# Side-chain requirements for an antibody Fv against the Trinickia chaperone Tir

A strand-borne lysine, with an arginine nearby and nonpolar helical surfaces alongside, distinguishes the site considered here on the molecular chaperone Tir from Trinickia. The target sequence may represent a single domain, and the binder is an antibody Fv. However plausible they seem, all the structures and binding effects described are computed rather than measured.

Target sequence: MANPHYERVLTELSRVLGFTDTHALATGGRIKAGDHIITFIHDEEIDQHHVSVYVDLGKPSSNEKRAFELLLKINFELDASGRGTLSLHPETGHAFYSFKYPLNDVASGQSLLDNLARAVADVAVEGAAAAA

Starting Fv: VH: QVQLQQSAAELARPGASVKMSCKASGYDFTTGGMHWVKQRPGQGLEWIGYIRPANGNTEYNQNFKDKTTLTADKSSSTAYMQLNSLTSEDSAVYYCARPGLVEGDGYWGQGTLVTVSA VL: DIVLTQSPASLAVSLGQRATISCRASESVTDENITFLNWFQQTPGQPPKLLIYGGSNLASGVPARFSGSGSGTDFSLNIHPMEEDDTAMYFCQQDLGNRWTFGGGTKLEIK

The predicted pose of the binder on its target:
């Protein structure tokens, strides 16, 4: 059973974003934010207290060895700071940045959007390093 | 408030090059890509490509790959497009455009007119 | 790249009536519940203005008389009721994979 804050927060986010169907995001879980596809995953069997947010960074640069090494090194620093995780999608080969957002009484659609905006800004900086 | 301010109109001869600018303000320049679009007088819109200012990565429409070079300067929050080997077919208005971080927002510059005359 | 075919190229509509513009994509622009099809309005001497994103969502500040529908390959823009300020060029645009293509445009006029 999904956390009741999940549906509320995603519905609020849909309203802030101006979606015509404000309930679809809670069930479909994907948006386009600027040039990034964002996926929201909530699985009560794994973590009923958070929504996981995945930011698609696209395929790494054509120099894959250098790109993968940099992604791993940056991921070490991200793990140390607790900010989020860099990964590769096992099927598409796209790099992803992910973080968890807590689902509680103070969670809101606007707060989730603010966290997403910060995540996209962080990824832009880290992506520059990774793509070198 | 997000603004994209483009450089002034260019008059050039065939075979020359021109470089135009798109200065961004009201947001963090590095948080998204900058797209470029061509529109000849009375014609439709053609996508040229984009650049990610954070890392300099570019994607080009194949038709423009040998014609254009996209660059960005993070310190001045300015994207640039250079057109090479100009012909009369390059006479057009050129727009920079940025999709909004929040869906439903979109920002376009006012356009830079390029006129190529013999 | 994905080719977008707009029809009609020109359309005249009486004030208060419905205008309908079609856009067909050469391959699907809907992927896992995201539709990558947008509609733009352009008046002479101005840059394009976003009207509809994601097939059916109104952009900020766009009146409710504009609506978008469709999925996959077939899309429509509807304007009802038609007003004088709606005289403009209209373009569909797809942004799948962050590579854009545009429809050929539709000139909309008051009859």
């Amino acid at each position: 059973m999904a956390n009741p804050h999940y549906e509320r927060v995603l519905t609020e986010l849909s309203r802030v974003l101006g979606f015509t169907d404000t309930h679809a995001l809670a069930t479909g879980g994907r948006i386009k934010a600027g040039d990034h596809i964002i996926t929201f995953i909530h699985d009560e069997e794994i973590d009923q207290h958070h929504v996981s947010v995945y930011v698609d960074l696209g395929k790494p640069s054509s120099n894959e060895k250098r790109a993968f090494e940099l992604l791993l090194k940056i991921n070490f620093e991200l793990d140390a700071s607790g900010r989020g995780t860099l990964s590769l999608h096992p099927e598409t080969g796209h790099a992803f940045y992910s973080f968890k957002y807590p689902l509680n009484d103070v969670a809101s659609g606007q707060s989730l959007l603010d966290n997403l905006a910060r995540a996209v800004a962080d990824v832009a900086v880290e992506g520059a390093a990774a793509a070198a | 408030q997000v603004q994209l301010q483009q450089s002034a109109a260019e008059l050039a001869r065939p075979g020359a090059s021109v470089k135009m600018s798109c200065k961004a303000s009201g947001y963090d320049f590095t948080t998204g890509g900058m797209h470029w679009v061509k529109q000849r007088p009375g014609q439709g819109l053609e996508w040229i490509g984009y650049i990610r200012p954070a890392n300099g990565n570019t994607e080009y429409n194949q038709n423009f790959k040998d014609k254009t070079t996209l660059t960005a300067d993070k310190s001045s929050s300015t994207a640039y497009m250079q057109l090479n080997s100009l012909t009369s077919e390059d006479s057009a208005v050129y727009y920079c455009a940025r999709p909004g971080l929040v869906e439903g927002d979109g920002y376009w510059g006012q356009g830079t007119l390029v006129t190529v005359s013999a | 790249d994905i080719v977008l075919t707009q029809s009609p190229a020109s359309l005249a509509v009486s004030l208060g009536q419905r205008a309908t513009i079609s856009c067909r994509a050469s391959e699907s622009v809907t992927d896992e519940n995201i539709t990558f099809l947008n509609w733009f309005q352009q008046t002479p001497g101005q840059p394009p203005k976003l009207l509809i994103y994601g097939g059916s969502n109104l952009a900020s500040g766009v009146p409710a008389r504009f609506s978008g529908s469709g999925s996959g390959t077939d899309f429509s823009l509807n304007i009802h009721p038609m007003e004088e300020d709606d005289t403009a060029m209209y373009f569909c645009q797809q942004d799948l994979g962050n590579r854009w293509t545009f429809g050929g445009g539709t000139k909309l006029e008051i009859k």

Numbering is sequential along each chain and follows no antibody scheme. Initially, light-chain D95 forms a salt bridge with target K32, light-chain E32 pairs with target R30, and CDR-H3 lies against the helices. Each variant is built from, and compared with, the current lead, meaning the highest-ranked design so far.

## 1. Heavy-chain L101F and light-chain S56N

Heavy-chain L101F with light-chain S56N gives a better predicted binder, which becomes the current lead. In CDR-H3, phenylalanine keeps leucine's contacts with target A33, A117 and V120, reaches L113 and L116, and adds a backbone hydrogen bond to G34. The CDR-L2 substitution preserves a backbone bond to target T20. Fuller nonpolar packing plausibly outweighs hydrogen bonds lost elsewhere, although neither substitution is tested alone.

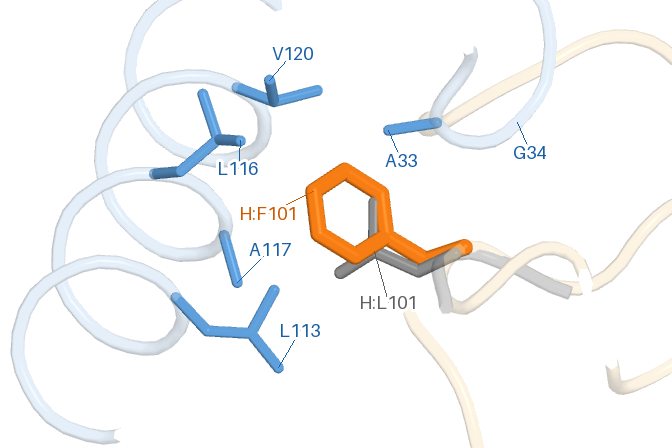
Heavy-chain L101F is shown with the old side chain in gray, the new in orange, and target residues, including L113, L116 and V120, in blue. These views use one predicted model apiece and draw its polar contacts as dashes; the text counts only contacts that most of the models share.

## 2. Heavy-chain T31Y and light-chain E32I

Combining heavy-chain T31Y with light-chain E32I ranks far lower, and the pair is discarded. In the current lead, the CDR-H1 threonine rests on target V120 and A121, while the CDR-L1 glutamate pairs with target R30. The variant cannot be placed reliably, so crowding by tyrosine and loss of the salt bridge are only possible explanations.

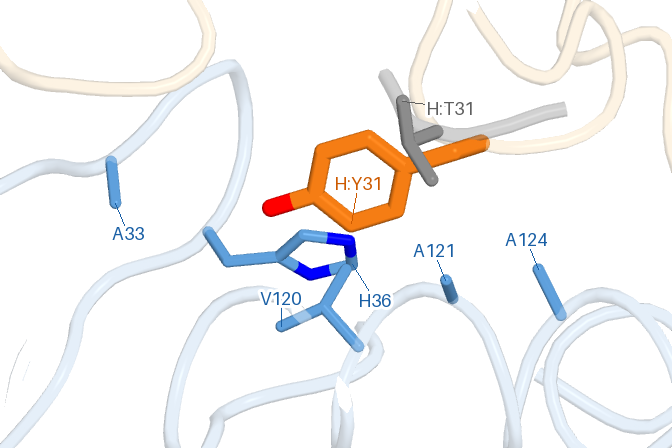
Heavy-chain T31Y is overlaid on the earlier pose near target V120, A121 and A124.

## 3. Heavy-chain D28V and N55V

Together, heavy-chain D28V and N55V are expected to hurt, and neither is kept. The CDR-H2 asparagine hydrogen-bonds to the backbone of target A129 and A132 and lies against A130, whereas valine, with no polar side-chain group, merely grazes A128. That loss probably matters more than the faint contact with target A121 given up in CDR-H1.

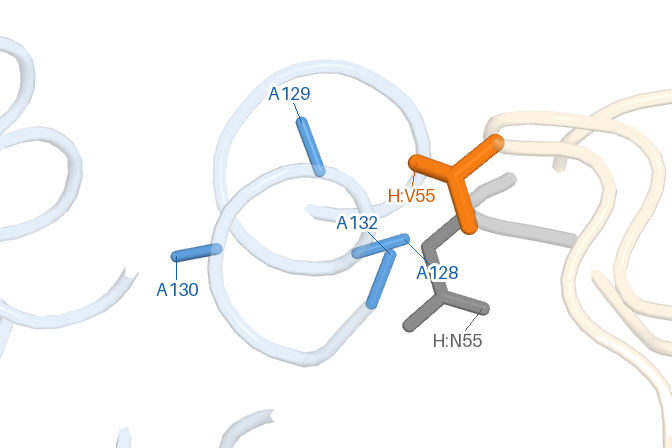
Heavy-chain N55V appears beside target A128, A129, A130 and A132.

## 4. Heavy-chain R52K, E103Q and G104S

The variant carrying heavy-chain R52K, E103Q and G104S ranks higher, and all three are carried forward. In CDR-H3, glutamine stays against target K32 and gains a hydrogen bond to the G34 backbone, while serine brushes target L17. The CDR-H2 lysine loses arginine's bond to the target L57 backbone, but light-chain N98 regains one to target K32. Improved hydrogen bonding around the strand may explain the gain.

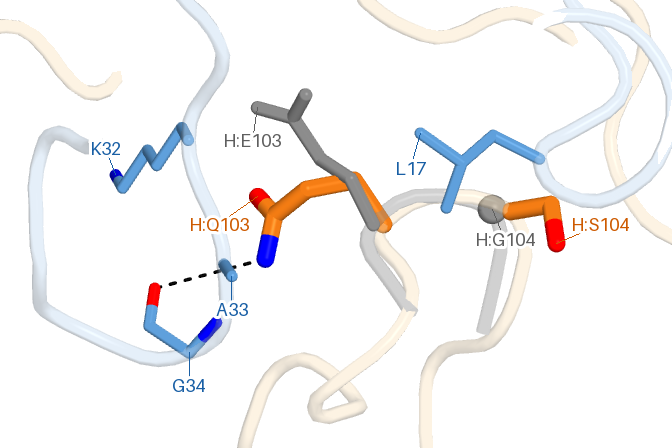
Heavy-chain E103Q and G104S are drawn with target L17, K32, A33 and G34.

## 5. Heavy-chain N57R and light-chain L58S

Heavy-chain N57R and light-chain L58S leave the ranking essentially unchanged, so the current lead stands. Arginine extends from CDR-H2 to the backbones of target K59 and A132, where asparagine has no lasting contact, and the CDR-L2 serine gives up a marginal contact with target G18. Additional hydrogen bonds thus need not improve predicted binding, perhaps because ordering a flexible side chain has a cost.

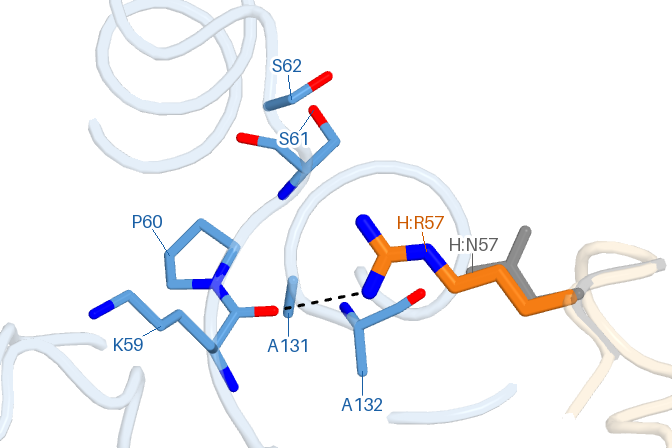
Heavy-chain N57R is shown near target K59, P60 and A132.

## 6. Heavy-chain F101Y with light-chain E32S and N57Q

A much poorer predicted binder results from heavy-chain F101Y with light-chain E32S and N57Q, and it is set aside. No dependable structure emerges. Tyrosine could force a hydroxyl among the target's nonpolar helical residues, serine cannot form the salt bridge to target R30, and the longer glutamine might disturb CDR-L2 contacts with target F19 and T20.

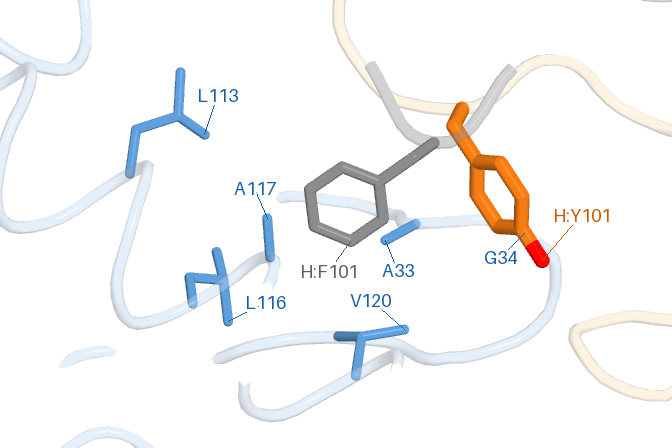
Heavy-chain F101Y is drawn with target A33, L113, L116 and V120.

## 7. Light-chain D31S and N33R

Light-chain D31S and N33R are expected to hurt greatly and are not retained. In the current lead's CDR-L1, aspartate skims target R30 and asparagine hydrogen-bonds to the target G28 backbone. The variant's placement is uncertain, but removing a negative charge and adding a positive one could make this loop repel the target arginine.

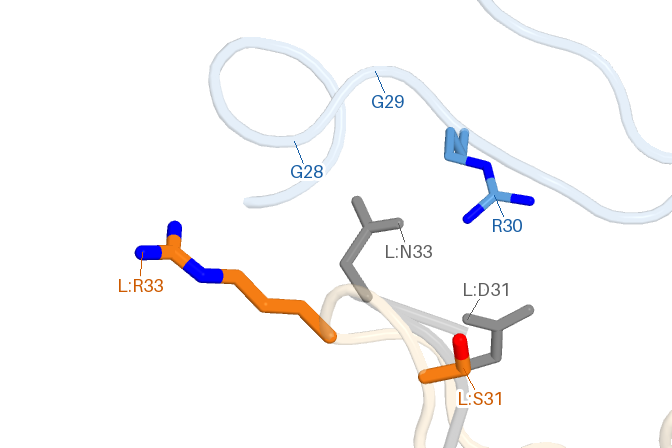
Light-chain N33R and D31S are superimposed on the earlier pose beside target G28, G29 and R30.

## 8. Heavy-chain F101T and light-chain D95N

With heavy-chain F101T and light-chain D95N, the design ranks far below the current lead, which stays in place. The modelled complex is too uncertain to interpret. Chemically, threonine is too short to reproduce phenylalanine's packing on the helix, and neutralizing the CDR-L3 aspartate removes the salt bridge to target K32; either could contribute.

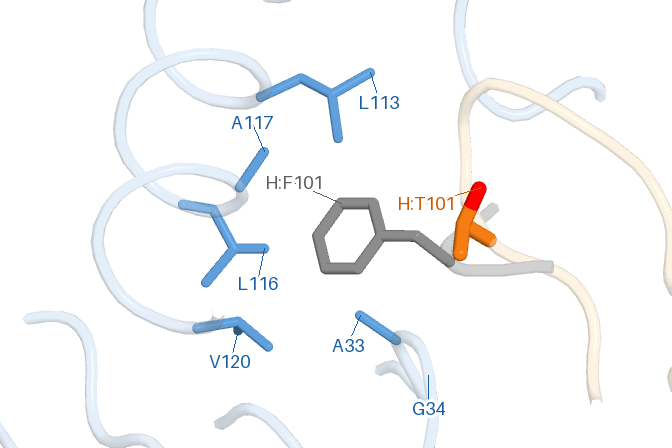
Heavy-chain F101T is laid onto the earlier pose near target L113, L116, A117 and V120.

## 9. Heavy-chain G32H and Q103T with light-chain N57D

Heavy-chain G32H and Q103T with light-chain N57D make a far poorer predicted binder, and none is kept. The CDR-H1 histidine finds no stable partner, and threonine loses glutamine's contacts with target K32 and G34. Heavy-chain F101 also loses its contacts with target G34 and L113. The CDR-L2 aspartate retains target F19 and T20 and adds a hydrogen bond to the latter, so disruption of CDR-H3 seems the likelier cause.

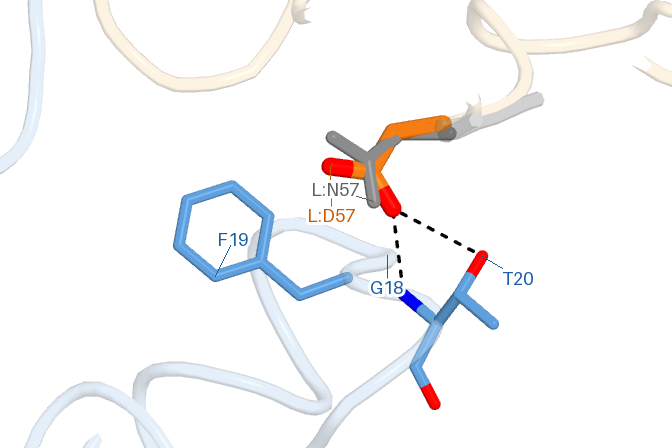
Light-chain N57D appears with target G18, F19 and T20.

## 10. Light-chain N56S and G97D

Pairing the light-chain reversion N56S with G97D ranks lower, leaving the current lead unchanged. Serine makes the same backbone bond to target T20 as asparagine, and the CDR-L3 position has no persistent contact before or after. Hydrogen bonding to target G34 passes from heavy-chain Q103 to G100, but contacts at the substituted positions do not explain the decline.

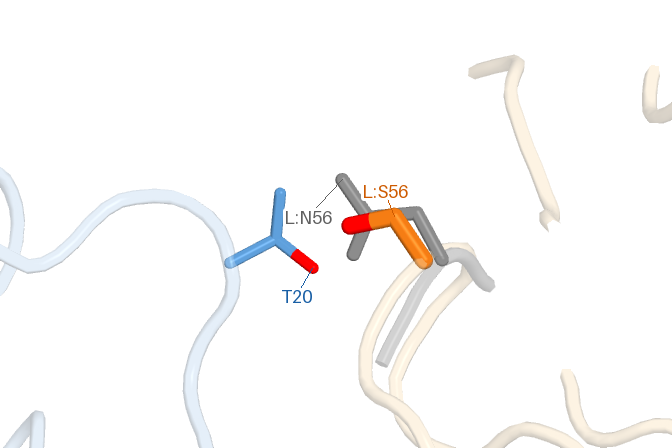
Light-chain N56S is shown next to target T20.

## 11. Heavy-chain A54N with light-chain F36I and Y53R

Introducing heavy-chain A54N with light-chain F36I and Y53R is expected to hurt severely, and all three are dropped. In the current lead, the CDR-H2 alanine makes no sustained contact, the CDR-L1 phenylalanine covers target K32 and I37, and the framework tyrosine meets target F19 while bonding to the L17 backbone. Losing these aromatic surfaces may be responsible, though no trustworthy pose is available to support this.

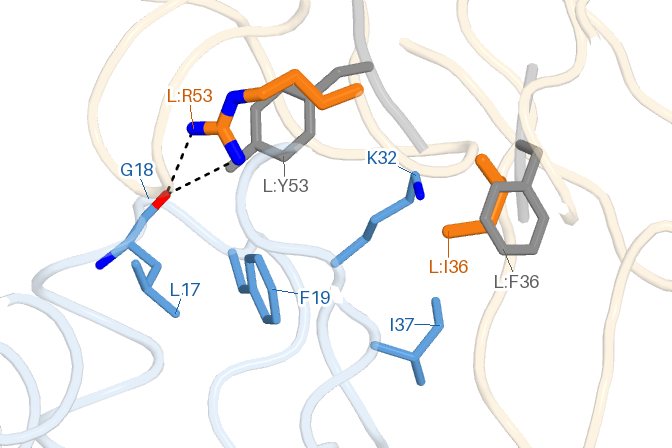
Light-chain Y53R and F36I are drawn with target L17, F19, K32 and I37.

## 12. Heavy-chain F101G and light-chain E32D

Heavy-chain F101G with light-chain E32D yields a poorer predicted binder that is not adopted. Glycine abandons the helical patch and only grazes target K32. The shorter aspartate still touches target R30 but forms no salt bridge, and the Fv shifts position. New hydrogen bonds to target D35 and L57 may partly cushion these losses.

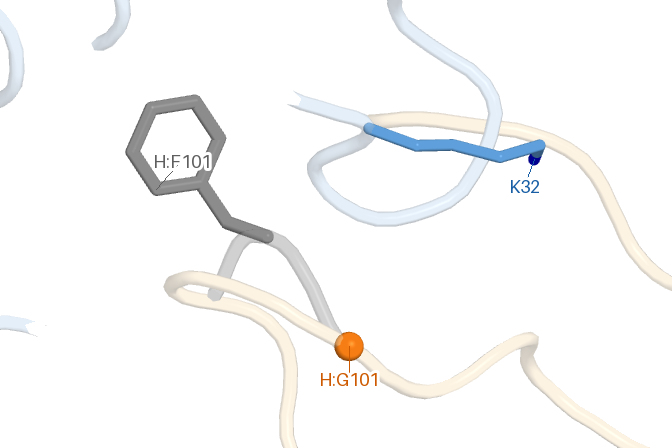
Heavy-chain F101G is shown near target K32, with the old binder overlaid on the new pose.

## 13. Heavy-chain N55Y and light-chain F36M

Heavy-chain N55Y and light-chain F36M are jointly expected to help, and this variant becomes the current lead. The CDR-H2 asparagine has no stable contact by this stage, whereas tyrosine lies across target V125, A128 and A129, and neighbouring heavy-chain A54 and N57 also engage that helix. Methionine keeps target K32 but releases I37. A broad ring suits small nonpolar side chains, which may outweigh the contacts lost in CDR-L1 and CDR-H3.

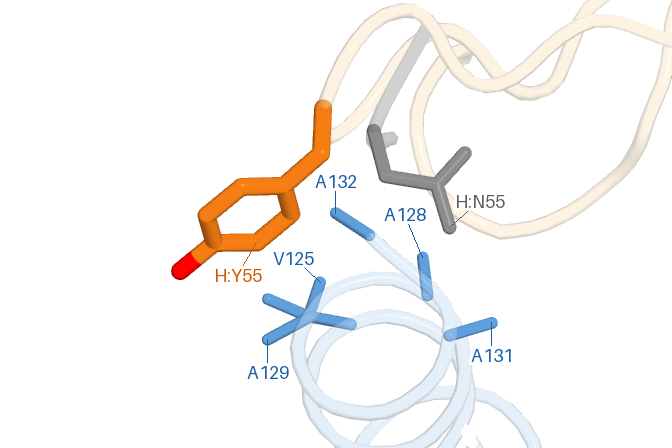
Heavy-chain N55Y appears alongside target V125, A128 and A129.

## 14. Heavy-chain Y55N with light-chain E32G and M36F

The combination of heavy-chain Y55N with light-chain E32G and M36F ranks much lower and is rejected. Asparagine contacts only target A128, phenylalanine recovers target I37, and glycine scarcely reaches target R30. Because the reversions simply undo the preceding, more moderate gain, the large fall suggests an added cost from removing the glutamate.

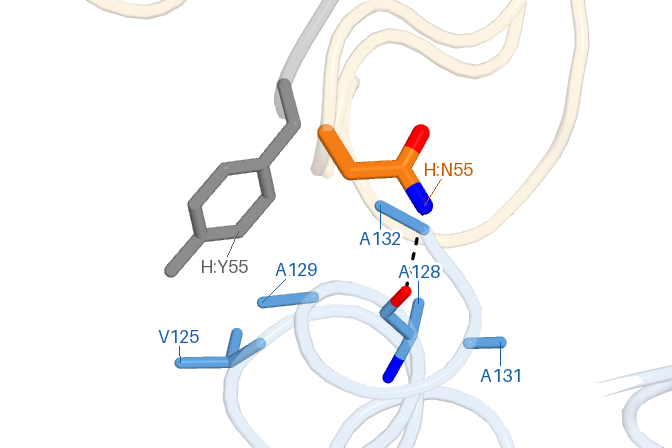
Heavy-chain Y55N is drawn with target V125, A128 and A129.

## The final design and what the target favors

The best design overall is variant 13, a far better predicted binder than the starting Fv, with a confidently modelled interface. It carries heavy-chain R52K, N55Y, L101F, E103Q and G104S, and light-chain F36M and S56N.

Final Fv: VH: QVQLQQSAAELARPGASVKMSCKASGYDFTTGGMHWVKQRPGQGLEWIGYIKPAYGNTEYNQNFKDKTTLTADKSSSTAYMQLNSLTSEDSAVYYCARPGFVQSDGYWGQGTLVTVSA VL: DIVLTQSPASLAVSLGQRATISCRASESVTDENITMLNWFQQTPGQPPKLLIYGGNNLASGVPARFSGSGSGTDFSLNIHPMEEDDTAMYFCQQDLGNRWTFGGGTKLEIK

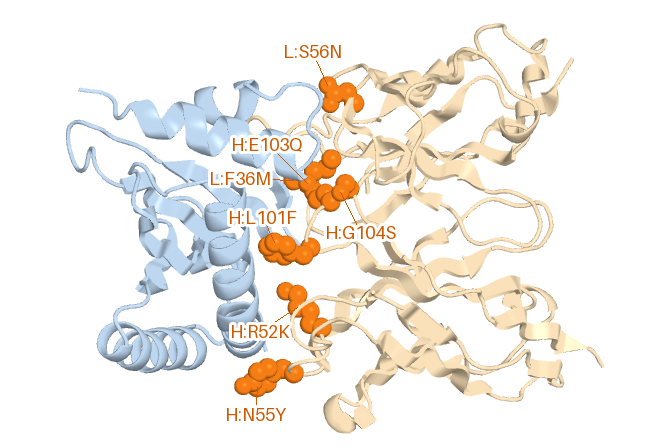
The final complex shows the target in pale blue and the binder in pale orange, with side chains that differ from the start as orange spheres.

Because substitutions arrive in groups, preferences at single positions remain inferences. On the helices, the predictions favor aromatic rings: phenylalanine at heavy-chain 101 against target L116, A117 and V120, and tyrosine at heavy-chain 55 against target V125, A128 and A129. Around the strand, they favor glutamate at light-chain 32 for target R30, aspartate at light-chain 95 for target K32, and a long polar glutamine at heavy-chain 103 beside that lysine. Light-chain N33, Y53 and N57 complete the interface through packing and hydrogen bonds to the target backbone.

The predictions disfavor designs that put a small or hydroxyl-bearing residue at heavy-chain 101, shorten or neutralize the salt-bridging acids, or place arginine at light-chain 33 or 53.